Designing a minibinder against an archaeal PqqD family protein

The surface covered by the starting binder was a short target helix rich in isoleucine and leucine, edged with charged side chains and preceded by a loop. The target was a PqqD family protein, or possibly one domain of it, from unclassified Euryarchaeota, and the binder was 67 residues long.

Target sequence: MENEIIPIRVEIEWRHLESGNVIIFQKKKLSRIEEKIANILNAPKKVKRELDEMNSKLWLLMDGSNTLLEIVNEMENTFTEQIIPANERVVKSIGNFVNLGLVRIVKSGIVPDRDIKSIE

Starting binder: SDNMTDKEIFDFIKSDLKPENKVSKEEYDGSFYPGILPGPGDTEEEIEAEARRLFPIVMAALAKENQ

Here is the predicted structure of the unmutated complex.
């Protein structure tokens, strides 16, 4: 069985800014009382995560249509010497996204259920 | 536990008012909950003043939930 890794961003609110950067709006990890306070203030329960140029491109590539190898190749083609060694730096960045709960990993041969609304 | 001191509550209110937690008018499309848009101002002094205004409101509302 051929194992290919497909990193996929989770279904989450994000925007592609005119600057070219991505902002992700992630739900805050709030304690019970912090949630009450946020509700009282009618405040957003999300934090803004603005990504730099390289992580913004990486985020956009993780739409479920690219294997890890394809992503690494595209990142290297785009950023050249800025991302050397590309494989290690891309894998590290994807790992950070996974640790934040923003990206999930799927292996080849398993077709993930995809929310049709997020395909646009 | 879920208990917070007055200082911790005040500091949480201040953190929610920081500019990095606000959506600009260009980004606001009505999908966020209404509440905090850009403003009060971005200076520490302006954030402190707004937090001082909101603190007793928050404390009164929290006291009501314990009834």
């Amino acid at each position: 069985m051929e194992n290919e890794i497909i990193p996929i961003r989770v279904e989450i609110e994000w925007r592609h800014l005119e600057s070219g950067n991505v902002i992700i709006f992630q739900k805050k990890k709030l304690s019970r009382i912090e949630e009450k306070i946020a509700n009282i203030l009618n405040a957003p329960k999300k934090v803004k995560r603005e990504l730099d140029e390289m992580n913004s491109k990486l985020w956009l590539l993780m739409d479920g249509s690219n294997t890890l190898l394809e992503i690494v190749n595209e990142m290297e083609n785009t950023f050249t010497e800025q991302i050397i060694p590309a494989n290690e730096r891309v894998v590290k960045s994807i790992g950070n996204f996974v640790n934040l709960g923003l990206v999930r990993i799927v292996k080849s041969g398993i077709v993930p259920d995809r929310d049709i609304k997020s395909i646009e | 536990s879920d208990n917070m001191t007055d200082k911790e509550i005040f500091d949480f209110i201040k953190s929610d008012l920081k500019p990095e937690n606000k959506v600009s008018k260009e980004e606001y499309d009505g999908s966020f909950y209404p509440g905090i848009l850009p403003g009060p101002g971005d200076t520490e002094e302006e954030i402190e003043a707004e937090a001082r205004r909101l603190f007793p409101i928050v404390m009164a509302a929290l006291a009501k939930e314990n009834q």

All structures and binding effects described here came from computer prediction, not from laboratory measurement.

At the outset, binder residues M4, I9, F12, I13, L54, V58, A61 and L62 lay against target residues L30, I33, E34, K36, I37, I40 and L41. Binder D2 and D16 formed salt bridges with target R32 and K28, respectively. Each candidate was made by mutating the parent, meaning the best binder so far, and was compared with it.

Candidate 1. M4D with D29N was worth a look, because it was predicted to impair binding. Binder M4 had rested on target I33 and E34, while binder D29 had no stable contact. The mutant could not be placed reliably. An aspartate beside a glutamate may have been unfavorable, but neither mutation was tested alone. The parent was kept.

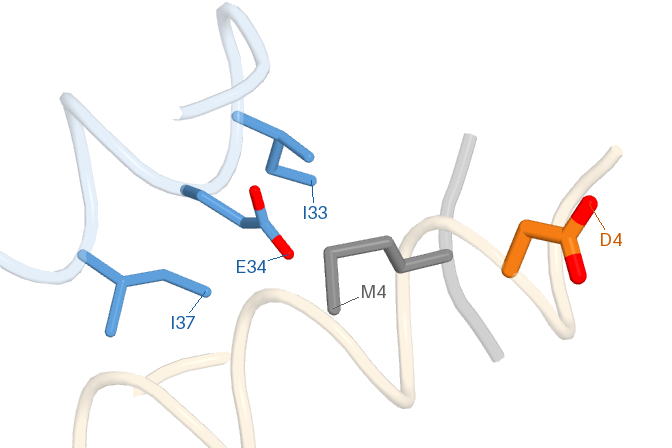
M4D overlaid on the parent's pose near target I33, E34 and I37, with the old side chain gray, the new one orange and target residues blue. Dashes in these pictures mark polar contacts in a single prediction; the text goes by what most predictions agree on, which may be fewer bonds.

Candidate 2. As a result of F32L, predicted affinity was neither appreciably gained nor lost. Binder F32, in the second strand, had no consistent contact to give up, although the mutant's pose was too uncertain to interpret. The mutation was not carried forward.

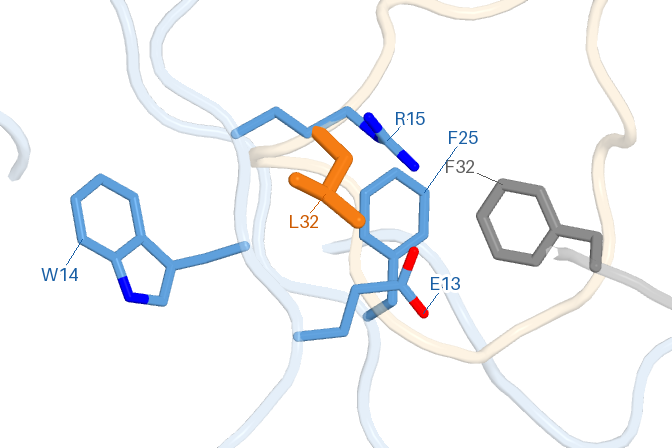
F32L overlaid on the parent's pose, with target E13, W14, R15 and F25.

Candidate 3. When the binder took on Y28F, its predicted engagement with the target was enhanced. The loop tyrosine had made no lasting contact. In a shifted pose, the phenylalanine nestled among target M54, N55, L58, M75, I83, R89, V90 and S93, with a backbone hydrogen bond to target D52. Binder V23 now met target K48, and binder S24 paired backbone to backbone with target K48 and E50. Removing the hydroxyl probably let the ring enter a largely nonpolar pocket. This became the parent.

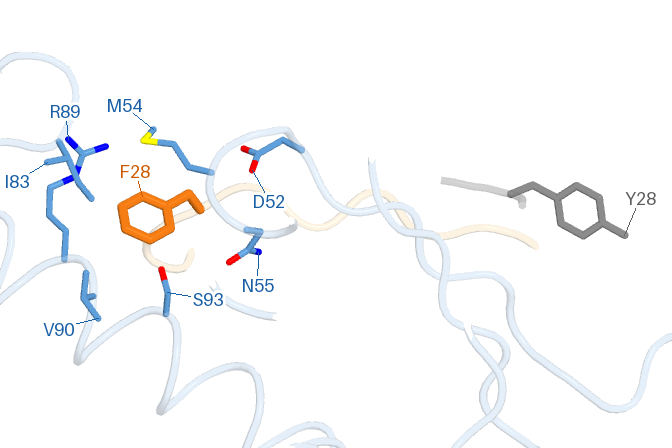
Y28F, with the old binder overlaid on the new pose, among target D52, M54, N55, I83, R89, V90 and S93.

Candidate 4. Per the model, E27N with F32I probably boosted affinity. Binder N27 kept the backbone hydrogen bond to target N55 and added contact with target D52, while binder position 32 lost a marginal contact with target R49. A neutral amide may have suited the acidic D52 better than glutamate did, though the credit could not be divided. Both mutations were carried forward.

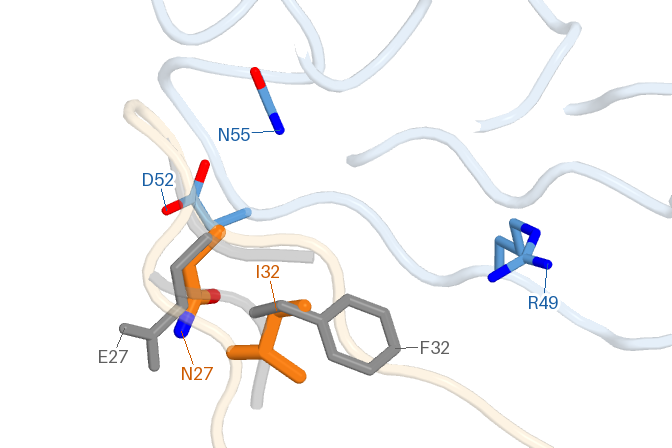
E27N and F32I, with target R49, D52 and N55.

Candidate 5. For F12P with F28W, the predicted call was sharply reduced binding. Binder F12 had covered target L30, E34 and I37, and binder F28 had filled the pocket, but no dependable pose emerged for the mutant. Proline could have disrupted the first helix, tryptophan could have been too bulky, or both. The parent stood.

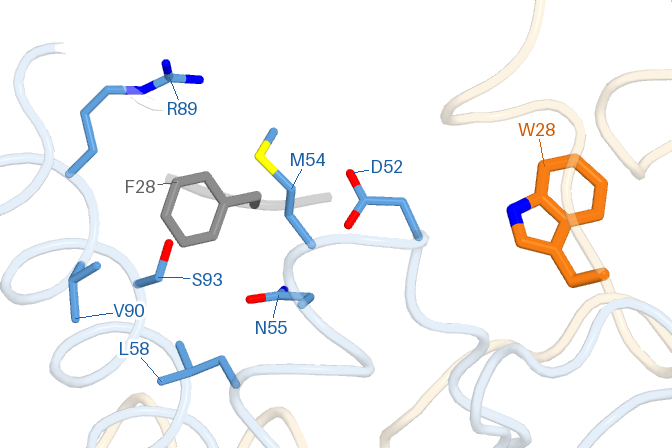
F28W overlaid on the parent's pose, with target D52, M54, N55, L58, R89, V90 and S93.

Candidate 6. F12L with K22E merited a look, because it was predicted to impair binding severely. Binder L12 still reached target E34 and I37, but not L30. Binder E22 kept its backbone bond to target K48 and touched target P44. Despite new contacts nearby, the salt bridge from binder D16 to target K28 vanished. Poorer coverage by the smaller leucine or the charge reversal may have been responsible. Neither was retained.

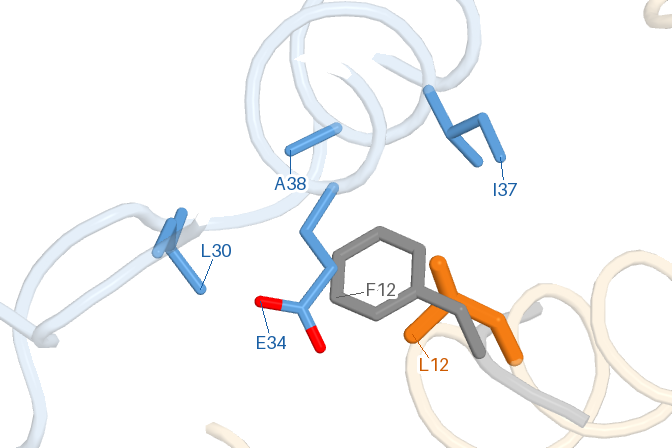
F12L, with target L30, E34, I37 and A38.

Candidate 7. As a result of N27E with D29P, affinity was predicted to fall. Binder E27 only grazed target D52 and N55, losing the backbone bond to N55. Binder P29 lay against target K92 and S93 and made a backbone bond to R89, but the aspartate's salt bridge with R89 and backbone bonds to K92 and S93 were gone. Polar anchoring on both sides of binder F28 had apparently suffered, and the parent was kept.

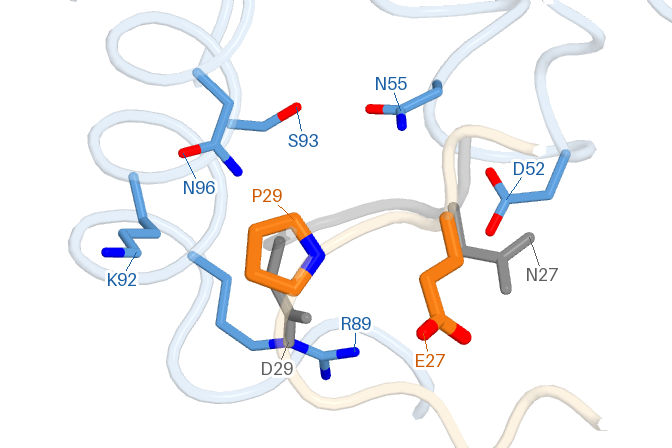
D29P and N27E, with target D52, N55, R89, K92, S93 and N96.

Candidate 8. With K25N and A61L in the binder, engagement was expected to be impaired. Binder K25 had formed a salt bridge with target E50, which the shorter, neutral asparagine scarcely reached. Binder L61 met target I40 just as alanine had. The lost charge pair was a plausible but unisolated cause. Both mutations were dropped.

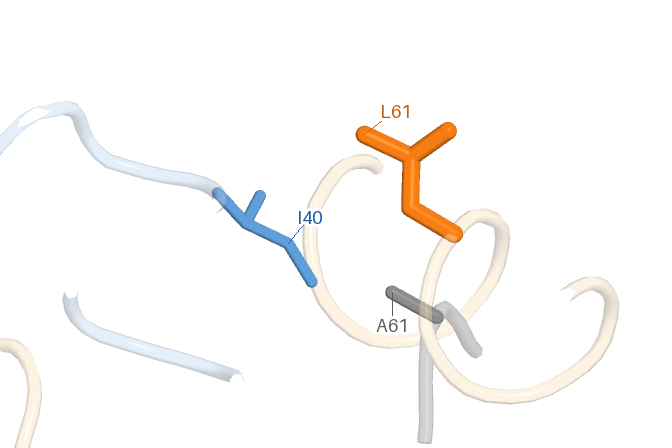
A61L beside target I40.

Candidate 9. Per the model, S24D with K25M probably lowered affinity greatly. Binder M25 traded the salt bridge with target E50 for contacts with target L51, F97 and L100. Meanwhile, binder position 24 lost its backbone bonds to target K48 and E50, and binder K22 lost its bond to K48. The new hydrophobic contacts seemingly could not repay the broken strand pairing, and the parent remained.

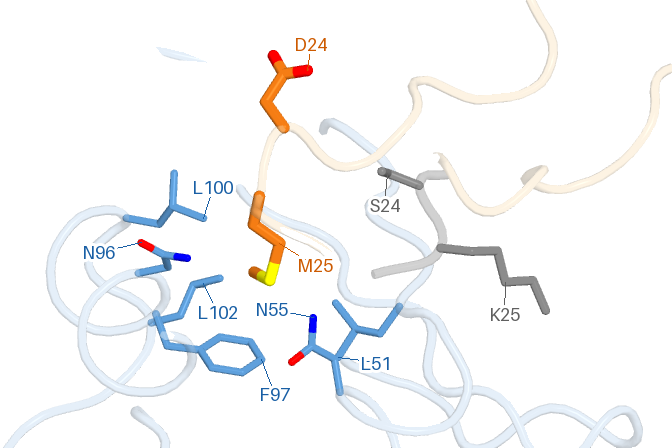
S24D and K25M, with the old binder overlaid on the new pose, near target L51, N55, N96, F97, L100 and L102.

Candidate 10. For N21D with E65Q, the prediction was much weaker binding. Binder position 21 lost its backbone hydrogen bond to target K28, and the neutral Q65 could not keep the salt bridge with target K36. Extra packing by binder V58 and L62 apparently did not compensate. The candidate was set aside.

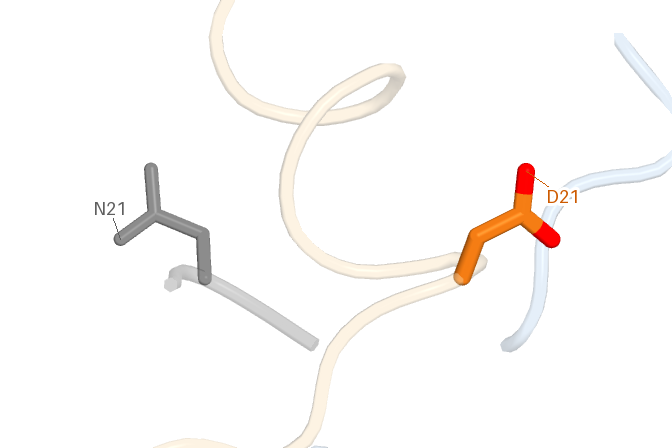
N21D, with the old binder overlaid on the new pose and no target residue near enough to draw.

Candidate 11. K22R with G30A was worth examining, because it was predicted to impair binding heavily. Binder R22 preserved the backbone bond to target K48, and binder A30 only brushed target N96. Binder D29 lost packing against target R89, while binder D2 gained a salt bridge with target R32. These modest changes did not explain so large a drop. The parent was kept.

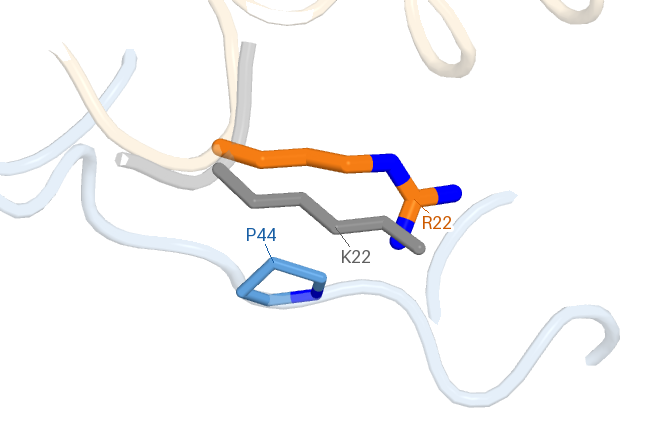
K22R near target P44.

Candidate 12. As a result of F28Y, much predicted affinity was lost. Binder F28 had been enclosed by target M54, L58, M75, V90 and their neighbors, whereas the tyrosine version had no trustworthy pose. This single reversal supported the inference that the pocket disfavored a buried hydroxyl. Phenylalanine stayed.

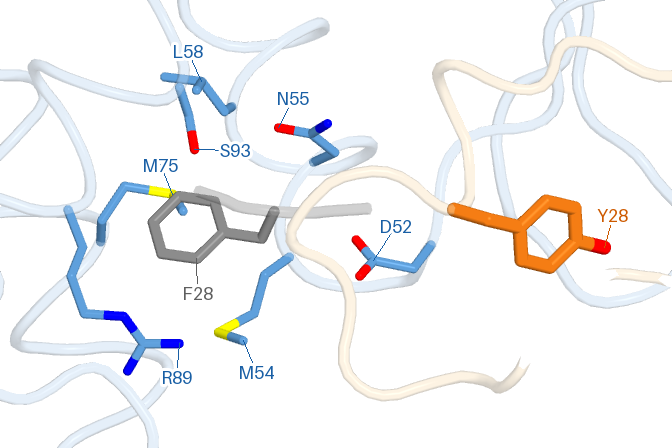
F28Y overlaid on the parent's pose, with target D52, M54, N55, L58, M75, R89 and S93.

Candidate 13. Once the binder took on D16L and E26V, its modelled engagement was enhanced. Binder L16 exchanged the salt bridge with target K28 for packing on target A43. Binder V26 gave up a salt bridge with target R49, but kept its backbone bonds and its packing on R49 and L51, and added target L100. Binder I32 also reached L100, binder S24 hydrogen-bonded to R49, and binder L62 met target I33, although binder D29 let go of target R89. Nonpolar packing seemed to outweigh the lost charge pairs, and valine generally suits strands. The pair went forward together in the new parent.

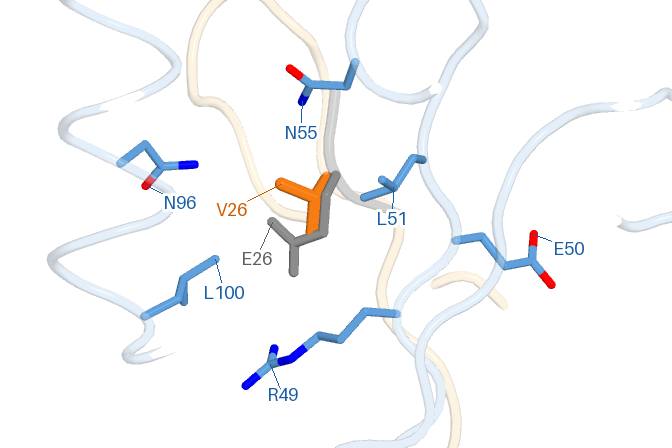
E26V, with target R49, E50, L51, N55, N96 and L100.

Candidate 14. According to the model, F12Q with L62Y probably lowered affinity steeply. Binder Q12 lost target L30, as leucine had earlier. Binder L62 had packed against target I33, K36, I37 and I40, but tyrosine made only glancing contact with I33 and I40. Both mutations brought polar groups to a hydrophobic face, so either could have been costly. Neither was kept.

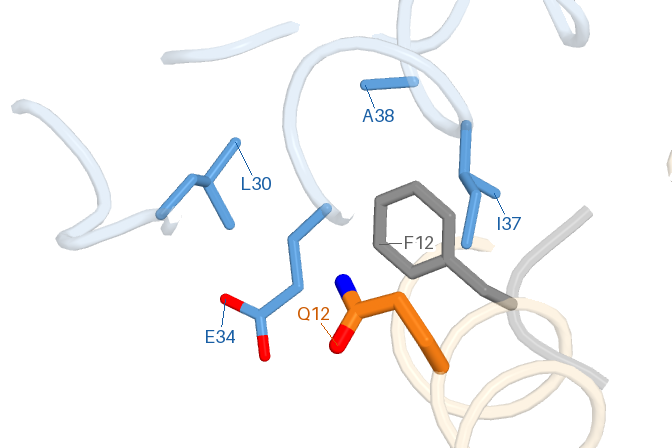
F12Q, with target L30, E34, I37 and A38.

Candidate 15. For N27P, the predicted call was greatly reduced binding. The backbone bond to target N55 survived, and binder D29 regained its salt bridge with target R89, but binder I32 left target L100 and binder L62 left target I33. The rigid proline may have distorted the strand leading into binder F28. The parent stood.

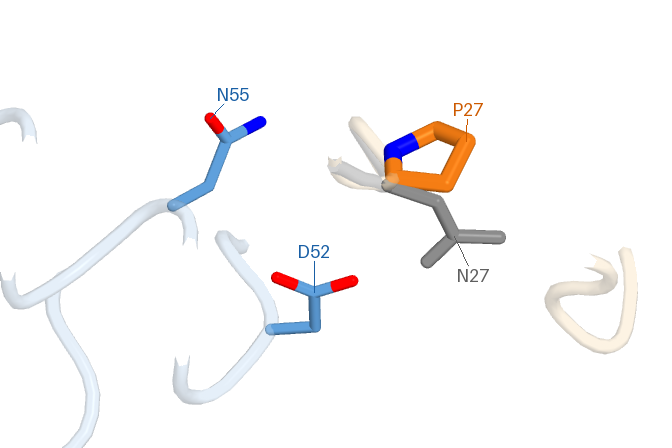
N27P, with target D52 and N55.

Candidate 16. K7E with N27P deserved a look, because it was predicted to impair binding severely. Binder position 7 had no regular target contact with either charge. The same contacts with target L100 and I33 disappeared, so the proline was probably sufficient to explain the result. The candidate was discarded.

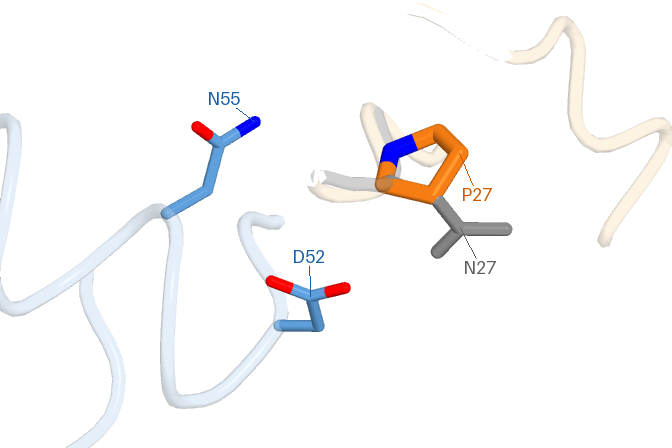
N27P in the candidate also carrying K7E, with target D52 and N55.

Candidate 17. As a result of P19D with N27P, predicted affinity fell sharply. Binder D19 made a salt bridge with target K28 where P19 had no stable contact, but binder K22 lost its backbone bond to target K48. The added charge pair apparently could not offset proline at binder position 27, and the parent remained.

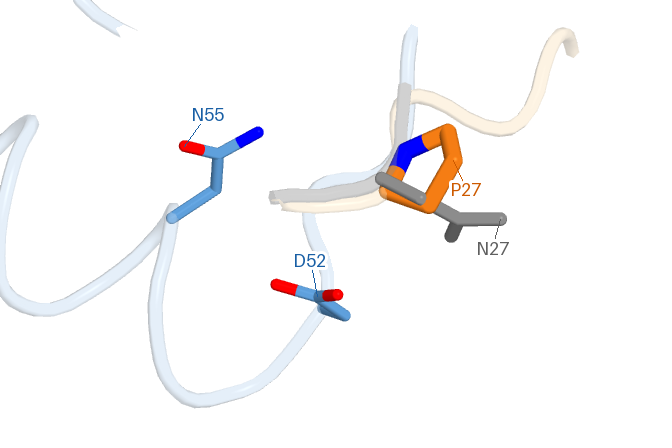
N27P in the candidate also carrying P19D, with target D52 and N55.

Candidate 18. With N27P and E65L in the binder, engagement was expected to be greatly impaired. Binder L65, like the glutamate in this parent, merely skimmed target K36 and I40. Binder I32 again lost target L100, and the proline was again the likelier cause. Both mutations were dropped.

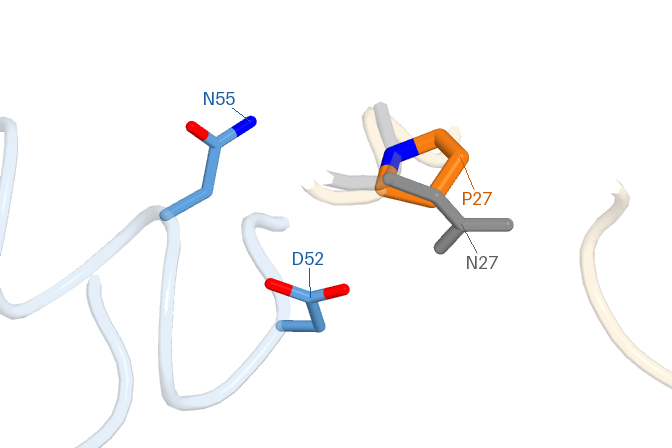
N27P in the candidate also carrying E65L, with target D52 and N55.

Candidate 19. Per the model, G35E probably lowered affinity. This binder loop position had no persistent target contact before or after, and binder E65 even gained a salt bridge with target K36. The contacts did not account for the decline, though the loop may have needed glycine's flexibility. The parent was kept.

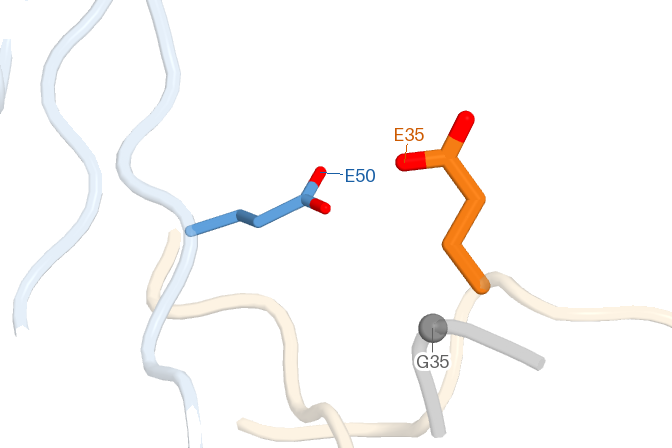
G35E near target E50.

The best design overall was candidate 13, which carried D16L, E26V, E27N, Y28F and F32I. It was predicted to bind far better than the starting design, with a confidently modelled interface.

Final binder: SDNMTDKEIFDFIKSLLKPENKVSKVNFDGSIYPGILPGPGDTEEEIEAEARRLFPIVMAALAKENQ

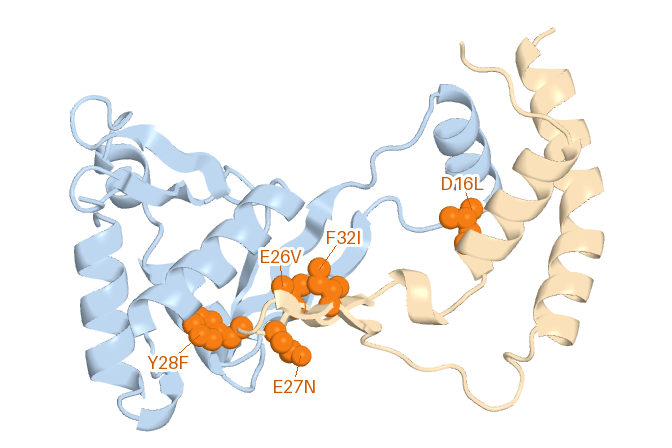
The final complex, with the target pale blue, the binder pale orange and side chains that differ from the start as orange spheres.

The predictions favored a binder that engaged three parts of this target. The first was the pocket around target M54, M75, I83 and V90, which preferred phenylalanine at binder position 28. This was the clearest lesson, since tyrosine was disfavored in two single-mutation comparisons, and tryptophan fared poorly in a double mutant.

The second was the target strand from K48 to L51, paired through the backbone of binder K22, S24 and V26. Favored designs had a small polar residue at binder position 24, lysine at 25 and asparagine at 27, with nonpolar V26 and I32 against target L100. The third was the helical face around target I33, I37, I40 and L41, covered by hydrophobic binder M4, I9, F12, I13, L54, V58, A61 and L62, with binder L16 extending to target A43.

The predictions argued against proline at binder position 27 and glutamate at 35. Less directly, because the mutations came in pairs, they argued against replacing binder F12 or L62 and against disturbing the paired strand. Salt bridges were sometimes expendable, and the favored design rested chiefly on fitted nonpolar side chains and backbone hydrogen bonds.